The surface this binder covers is a sheet face and its neighbouring loops, crowded with arginines, broken up by exposed tryptophans and phenylalanines, and edged by a few acids. It belongs to a peptidase C-terminal archaeal/bacterial domain-containing protein from Actinomycetes, and the chain used here may be only one domain of it. The binder is a 65-residue minibinder. Every structure and every change in binding below is computed, a prediction model's own judgement of each interface, and nothing has been measured.

Target sequence: MAGTLNRAGARQAQPNGRFFRTGAGRQTACLDGPDGADFDLFLQRWNGQSWQTVARATSQDADETLTFNGSAGVYRYRVQSEAGSGDYTLGFSTP
Starting binder sequence: DENDNFTLYPIEVDDGYGNSYYEFLLEFKSGEPFFIDVEFKTKKEAEEHKKVIREAVREALRRLQ

Backbone model:
Amino acid sequence: MAGTLNRAGARQAQPNGRFFRTGAGRQTACLDGPDGADFDLFLQRWNGQSWQTVARATSQDADETLTFNGSAGVYRYRVQSEAGSGDYTLGFSTP
Amino acid sequence: DENDNFTLYPIEVDDGYGNSYYEFLLEFKSGEPFFIDVEFKTKKEAEEHKKVIREAVREALRRLQ
Repeated sequence: MAGTLNRAGARQAQPNGRFFRTGAGRQTACLDGPDGADFDLFLQRWNGQSWQTVARATSQDADETLTFNGSAGVYRYRVQSEAGSGDYTLGFSTP
Repeated sequence: DENDNFTLYPIEVDDGYGNSYYEFLLEFKSGEPFFIDVEFKTKKEAEEHKKVIREAVREALRRLQ
């Protein structure tokens, strides 16, 4: 899936500004951001009251990967620009 | 408010950097929850804007009639 961050500090939830439900197991994701930008990837879990960040990938590489073994629940990915702007793609798989 | 079929709650988001920010949860009496795509630095700031957000939700629902 694809998205665009239009400034440093911008963030987007994925998929499509929403969330997904999954069973327990290994989650993986790959973020492919624009060259020269620093986009970070977060996995968040809904605990009934708040979104908690349970995993993050914040390297300065154009490509980022994230792996997390989690419980069944409601999750979302969040992509955030630390620097730069542009289009990105995010691929993820669930258990 | 008393005539709305929904409720807005400020909710905390862990930003992954050791800080928090706030969104609104839109909860319909009969349906799924939605998360409003606006962000506030503090809960107080979110509460100060709740009325404006509520009116925006009302307008959006009116358009779906």

In the starting model, the binder's first strand runs along the target's W51. E12 and D14 pair with it backbone to backbone, I11 rests against W46, and V13 rests against W51. D14 does the most: its backbone also bonds to Q44, T53 and R78, and its side chain bonds to the backbone of T53. In the loop that follows, the backbones of D15 and G16 reach R78 and R56, while Y17 hydrogen-bonds to D40 and E82 and lies against F42. On the second strand, Y21 lies against R11 and E23 forms a salt bridge with R76. On the third, E32 pairs with R18, F34 covers R18, and F35 sits among F19, W46 and W51. E39, in the loop beyond, holds R11 through a salt bridge. This is the first reference.

As long as N19G + F34Y is included, the binder is predicted to track the reference closely, so the reference stays. N19 is a loop residue with no steady target contact, and glycine has none either. F34 lies against the target's R18, and so does its tyrosine replacement. The likely reason for the tie is that the ring is kept, and the added hydroxyl changes little beside an arginine.

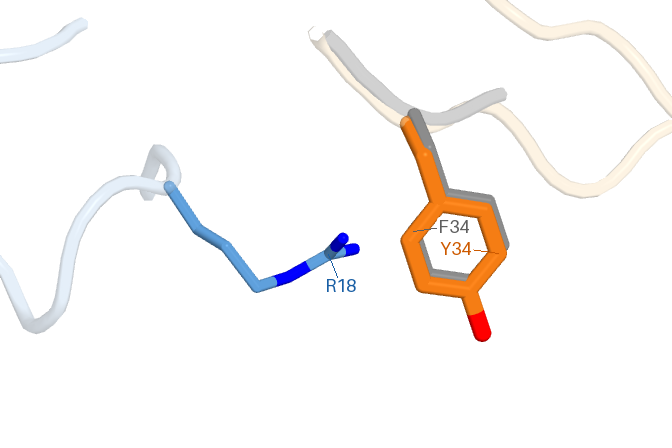
Close-up of F34Y, with the old side chain in gray, the new one in orange and the target's R18 in blue. Dashes in these pictures mark polar contacts in a single prediction; a bond that most other predictions lack is treated as absent in the text.

The N5P + P33R mutant, set against the reference, is predicted to be an equivalent binder of the target, and the reference stays. N5 is in a loop away from the target and remains so as proline. P33, on the third strand, only grazes R18 and F19, and arginine does no more. Y21 picks up contact with R78. A positive side chain next to R18 has no obvious partner, which may be why the swap brings no gain.

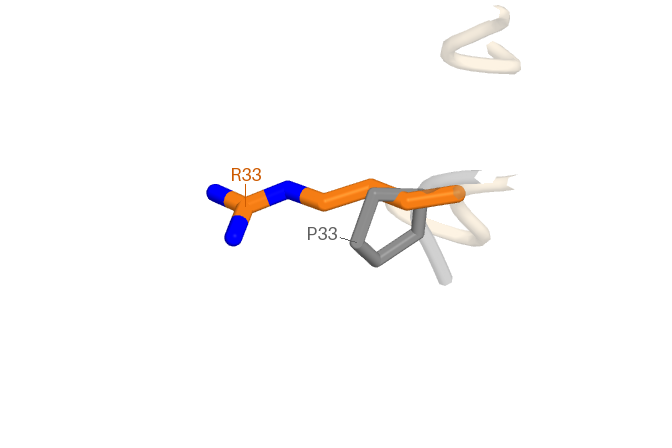
Close-up of P33R, where no target residue is close enough to be drawn.

Y17K + F34Y appears, by prediction, to have no effect on binding to the target; the reference is unchanged. Y17 hydrogen-bonds to D40 and E82 and rests against F42. Lysine gives up the bond to D40 but keeps F42 and forms a salt bridge with E82. That new charge pair plausibly makes up for what the tyrosine did. Y34 again covers R18 as phenylalanine does.

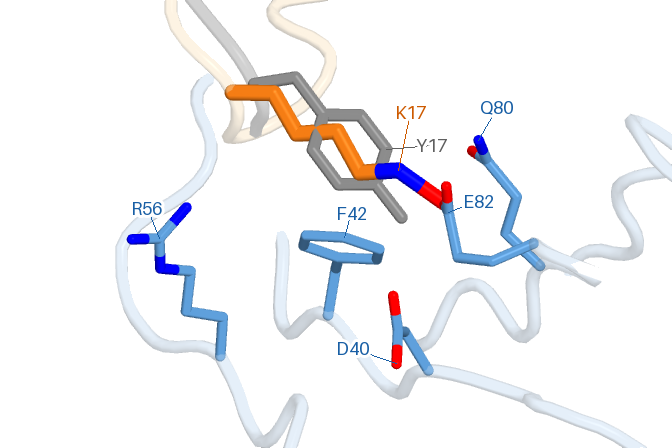
Close-up of Y17K beside the target's D40, F42, R56, Q80 and E82.

The interface with the target after V13F + P33W + F35K is predicted to be far less stable, and the reference stays. The model no longer places this mutant with confidence, so it offers no new contacts to read. What is at stake is clearer: V13 touches W51, P33 grazes R18 and F19, and F35 fills the space among F19, W46 and W51. A charged lysine is a poor stand-in for an aromatic ring there, a likely contributor, though the three swaps are not separated.

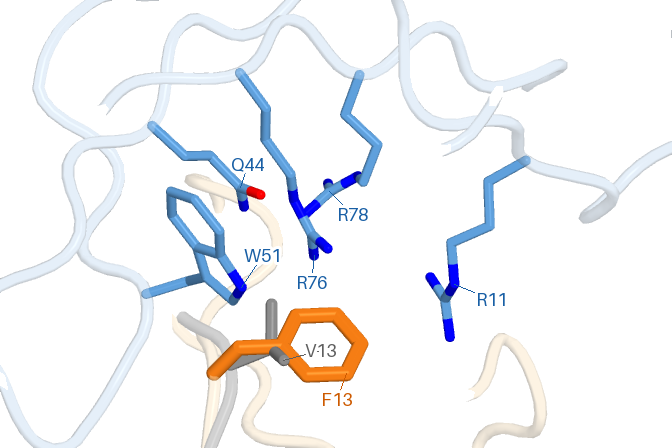
Close-up of V13F, with the variant laid onto the earlier design's pose, near the target's R11, Q44, W51, R76 and R78.

As long as E12Y + E39N is included, the binder is predicted to underperform the reference, which therefore stays. E12 pairs with W51 through its backbone, and E39 both touches R11 and forms a salt bridge with it. The mutant has no reliable pose, so the fate of these contacts is unknown. Both swaps remove a negative charge from a binder that faces many arginines, which may matter, but the pair cannot be untangled.

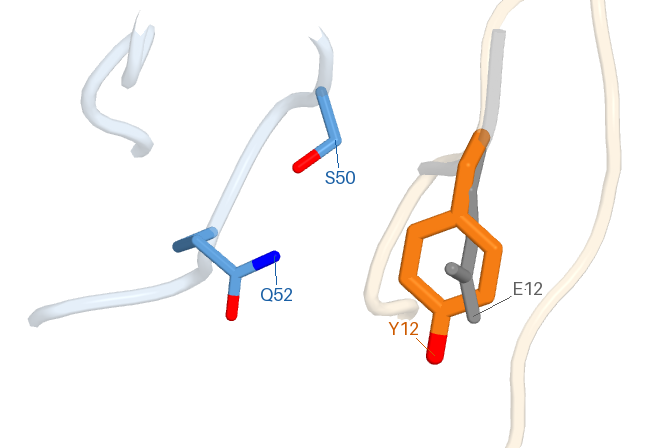
Close-up of E12Y near the target's S50 and Q52.

The I11V + Y17T mutant, set against the reference, is predicted to be an equivalent binder of the target, and nothing is carried forward. V11 still rests against W46, as the larger isoleucine does. T17 keeps F42 but loses the hydrogen bonds to D40 and E82. Elsewhere Y21 gains a hydrogen bond to R78, while D14 loses its packing against T53 and D15 its backbone bond to R78. Valine is still a greasy match for a tryptophan, and the gains and losses around it may roughly cancel.

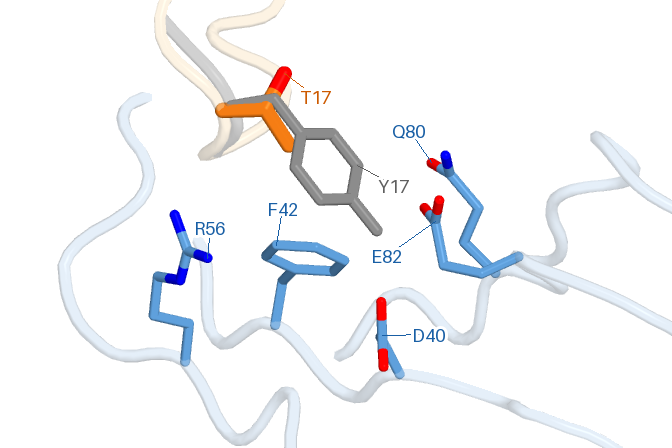
Close-up of Y17T beside the target's D40, F42, R56, Q80 and E82.

I11V + F34Y + D37Q appears, by prediction, to improve binding to the target, and this mutant becomes the reference. V11 and Y34 keep their predecessors' contacts with W46 and R18. D37, a loop residue with no steady contact, becomes a glutamine that lightly touches A13, G17 and R76, and Y17 now also lies against Q80. The longer, polar glutamine is the likeliest source of the gain, since the other two swaps have each appeared in mutants that only tie. It is not tested alone.

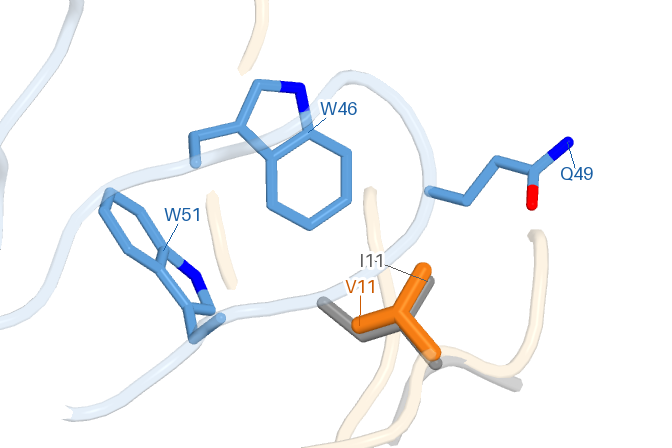
Close-up of I11V beside the target's W46, Q49 and W51.

The interface with the target after E23V + Q37A is predicted to be far less stable, and the reference stays. E23 forms a salt bridge with R76 and a hydrogen bond to W51, and Q37 lightly touches A13, G17 and R76. No trustworthy pose remains for the mutant. Valine has no charge to offer R76, which probably hurts, while alanine removes the amide that has just arrived at position 37. Their shares cannot be told apart.

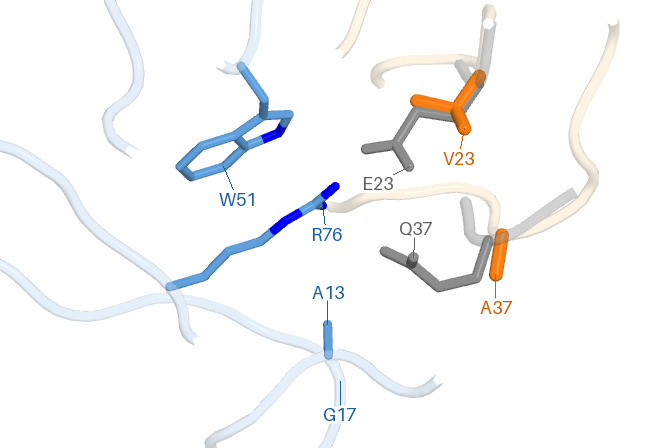
Close-up of E23V + Q37A, with the variant laid onto the earlier design's pose, near the target's A13, G17, W51 and R76.

As long as V11I + Q37R is included, the binder is predicted to underperform the reference by a wide margin, and the reference stays. The first swap restores the starting isoleucine, which rested well enough against W46 in the original design. The second puts a positive charge where glutamine touches R76. Repulsion between like charges is a reasonable suspect, but with no dependable pose it stays a suspicion.

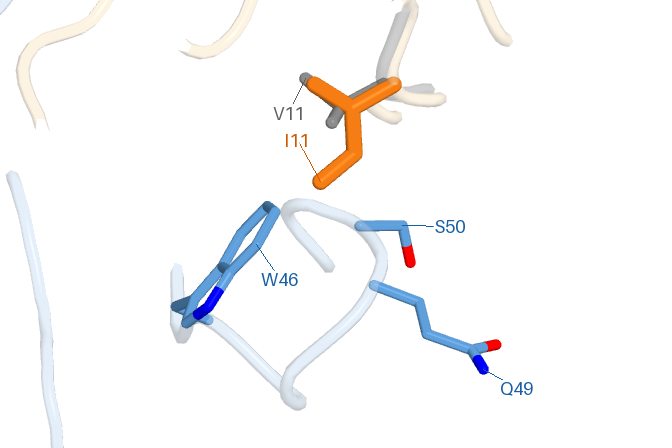
Close-up of V11I, with the variant laid onto the earlier design's pose, near the target's W46, Q49 and S50.

The Y21E + F35M mutant, set against the reference, is predicted to be a weaker binder of the target, so the reference holds. Here the pose is readable. E21 trades the tyrosine's contact with R11 for salt bridges to R11 and R78, which looks like a good exchange. M35 still touches W46 and W51 but loses F19, and Y17 loses Q80. The missing aromatic ring at 35 may cost more than the new charge pairs return.

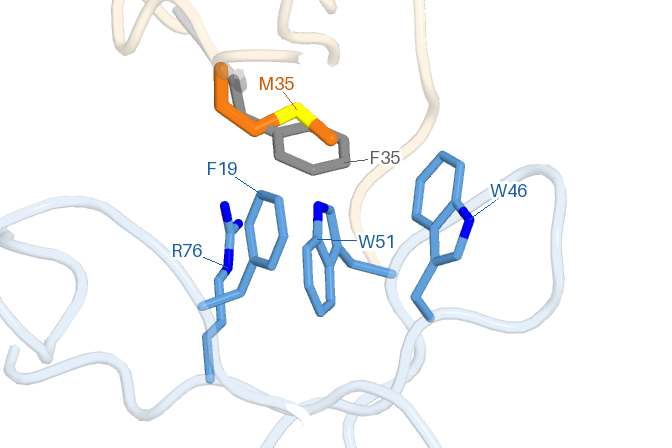
Close-up of F35M beside the target's F19, W46, W51 and R76.

D14L + Q37K appears, by prediction, to impair binding to the target severely; the reference stays. D14 bonds through its backbone to Q44, W51 and T53, and through its side chain to the backbone of T53. Leucine cannot make that last bond. Lysine at 37 also brings a positive charge close to R76. Either could contribute, and the model gives no confident pose to decide between them.

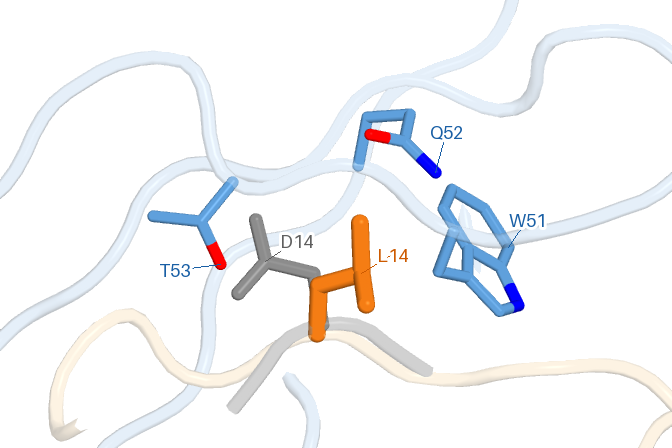
Close-up of D14L, with the variant laid onto the earlier design's pose, near the target's W51, Q52 and T53.

The interface with the target after P33R + F40Y is predicted to be more stable, and the mutant becomes the reference. In the outgoing reference, P33 bonds to R18 through its backbone and rests against F19. R33 keeps the backbone bond and loses F19. Position 40, in the loop after the third strand, has no steady contact as either phenylalanine or tyrosine. The contacts do not explain the gain.

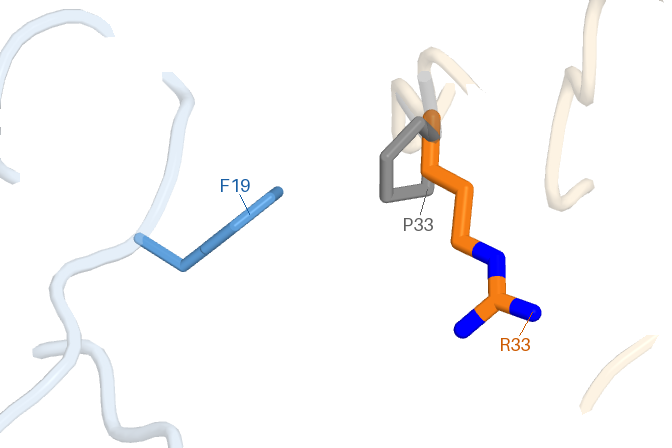
Close-up of P33R beside the target's F19.

As long as Y9T + E39A is included, the binder is predicted to outbind the reference, and it replaces it. Position 9, at the start of the first strand, has no steady contact before or after. E39 gives up its salt bridge with R11, leaving an alanine that just brushes that arginine. Y17 also loses Q80, and E23 its hydrogen bond to W51. On contacts alone this should look worse, so the reason is not visible here. It does suggest that the R11 salt bridge is dispensable.

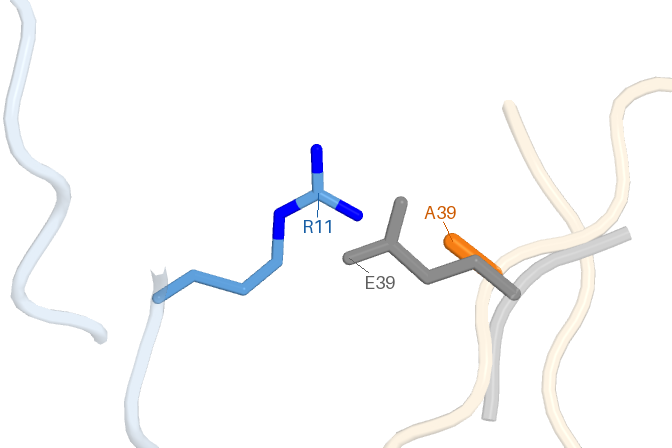
Close-up of E39A beside the target's R11.

The N19G + V38I mutant, set against the reference, is predicted to be a stronger binder of the target and becomes the new reference. Both residues lie in loops, and neither has a steady target contact before or after the swap. The interface therefore gives no reason for the gain. N19G only tied when it came with F34Y, so it earns no credit by itself.

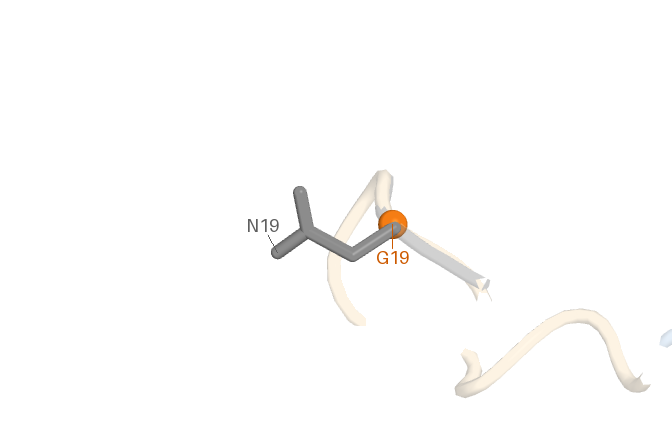
Close-up of N19G, where no target residue is close enough to be drawn.

V11L + E23Y appears, by prediction, to impair binding to the target severely, and the reference stays. V11 lies against W46, and E23 holds R76 by a salt bridge. The mutant has no pose worth reading. Tyrosine, like the valine tried earlier at 23, carries no negative charge for R76, and that is the plainest explanation, though leucine at 11 may share the blame.

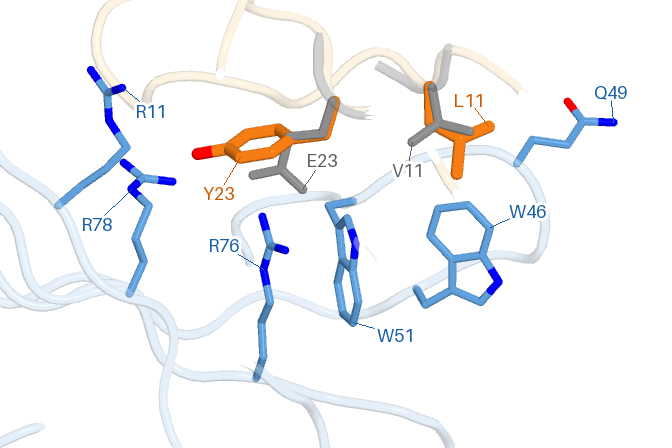
Close-up of V11L + E23Y, with the variant laid onto the earlier design's pose, near the target's R11, W46, Q49, W51, R76 and R78.

The interface with the target after Q37A + Y40K is predicted to be less stable, so the reference stays. A37 loses the light touches on A13, G17 and R76, and K40 finds no steady contact, as Y40 had none. D14 gains a backbone bond to R78, Y21 regains R11, and R33 no longer sits close to the like-charged R21. These shifts look favorable, yet the mutant loses ground. The missing glutamine amide is a plausible cause.

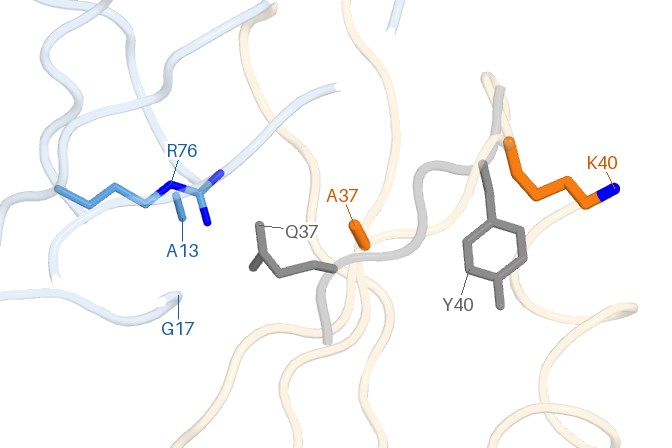
Close-up of Q37A + Y40K near the target's A13, G17 and R76.

As long as T9Y + Q37G is included, the binder is predicted to underperform the reference by a wide margin, and the reference stays. Y9 is the starting residue, and like threonine it has no steady contact. Glycine has no side chain with which to touch A13, G17 or R76. That fits a loss, but such light contacts hardly account for one this large.

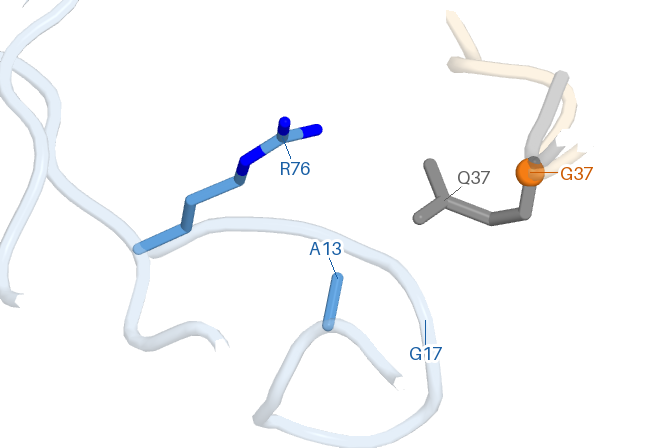
Close-up of Q37G near the target's A13, G17 and R76.

The E12S + D14W + D15Q mutant, set against the reference, is predicted to be a much weaker binder of the target, and the reference stays. S12 keeps the backbone pairing with W51. W14 keeps backbone bonds to W51 and T53 but loses Q44 and the side-chain bond to the backbone of T53. Q15 still bonds to R78. Nearby, G16 loses R56, and Y17 loses F42 and E82, while Y21 gains R11. Trading a small acid for a bulky, uncharged ring at 14 probably hurts, though three swaps are in play.

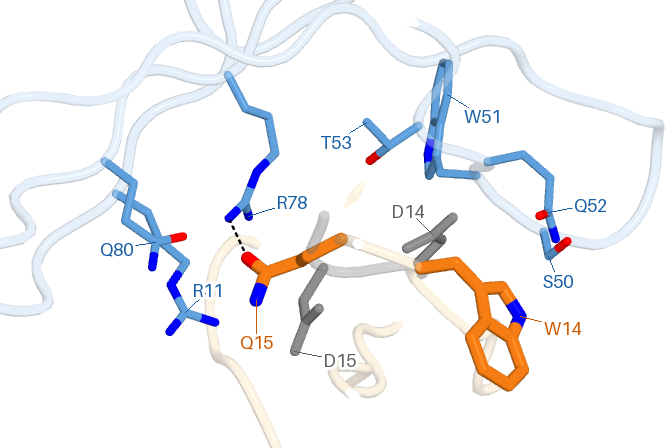
Close-up of D14W + D15Q near the target's R11, S50, W51, Q52, T53, R78 and Q80.

D14L + R33Y appears, by prediction, to impair binding to the target severely, leaving the reference in place. Leucine again cannot supply the side-chain bond to the backbone of T53. R33 bonds to R18 through its backbone and sits near the like-charged R21, so losing its charge should not obviously hurt. The swap at 14 is the likelier culprit, but the pose is too uncertain to confirm it.

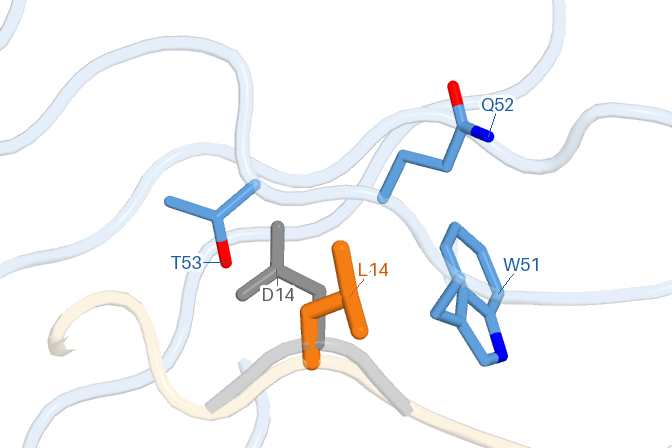
Close-up of D14L, with the variant laid onto the earlier design's pose, near the target's W51, Q52 and T53.

The best design overall is thus the N19G + V38I mutant, with all the swaps carried into it: I11V, F34Y, D37Q, P33R, F40Y, Y9T and E39A. It is predicted to bind far better than the start.

Best binder sequence: DENDNFTLTPVEVDDGYGGSYYEFLLEFKSGERYFIQIAYKTKKEAEEHKKVIREAVREALRRLQ

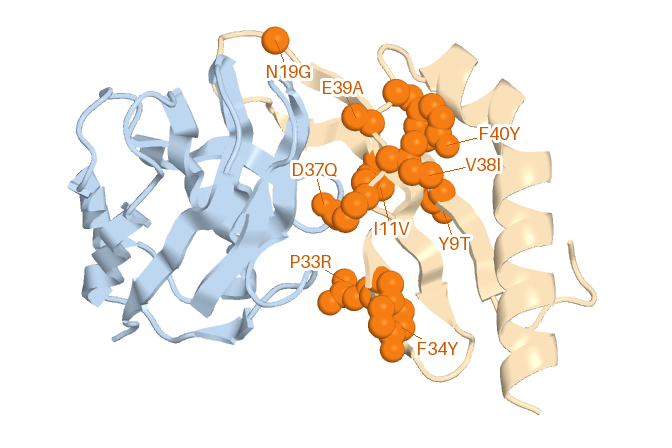
The whole final complex, with the target in pale blue, the binder in pale orange and the side chains that differ from the start as orange spheres.

What the predictions favor on this target is a first strand that pairs with W51 and keeps an aspartate at 14. Leucine and tryptophan there both come with large losses, always in company. Position 11 wants a modest greasy side chain against W46: valine and isoleucine both serve, while leucine is seen only in a failing pair. Position 35 wants an aromatic ring among F19, W46 and W51; methionine and lysine each accompany a loss. Position 23 wants a negative charge for R76, since neither uncharged replacement holds up in its pair.

Glutamine at 37 looks worth keeping. Alanine, glycine, lysine and arginine all arrive with losses, though never alone, and a positive charge beside R76 is best avoided. Position 34 needs only a ring over R18, and 17 tolerates tyrosine, lysine or threonine near F42 and E82. Position 33 accepts proline or arginine. The salt bridge from 39 to R11 can go, at least alongside Y9T. The changes at 9, 19, 38 and 40 travel with gains that no contact explains, so they are better kept as a set than read as rules.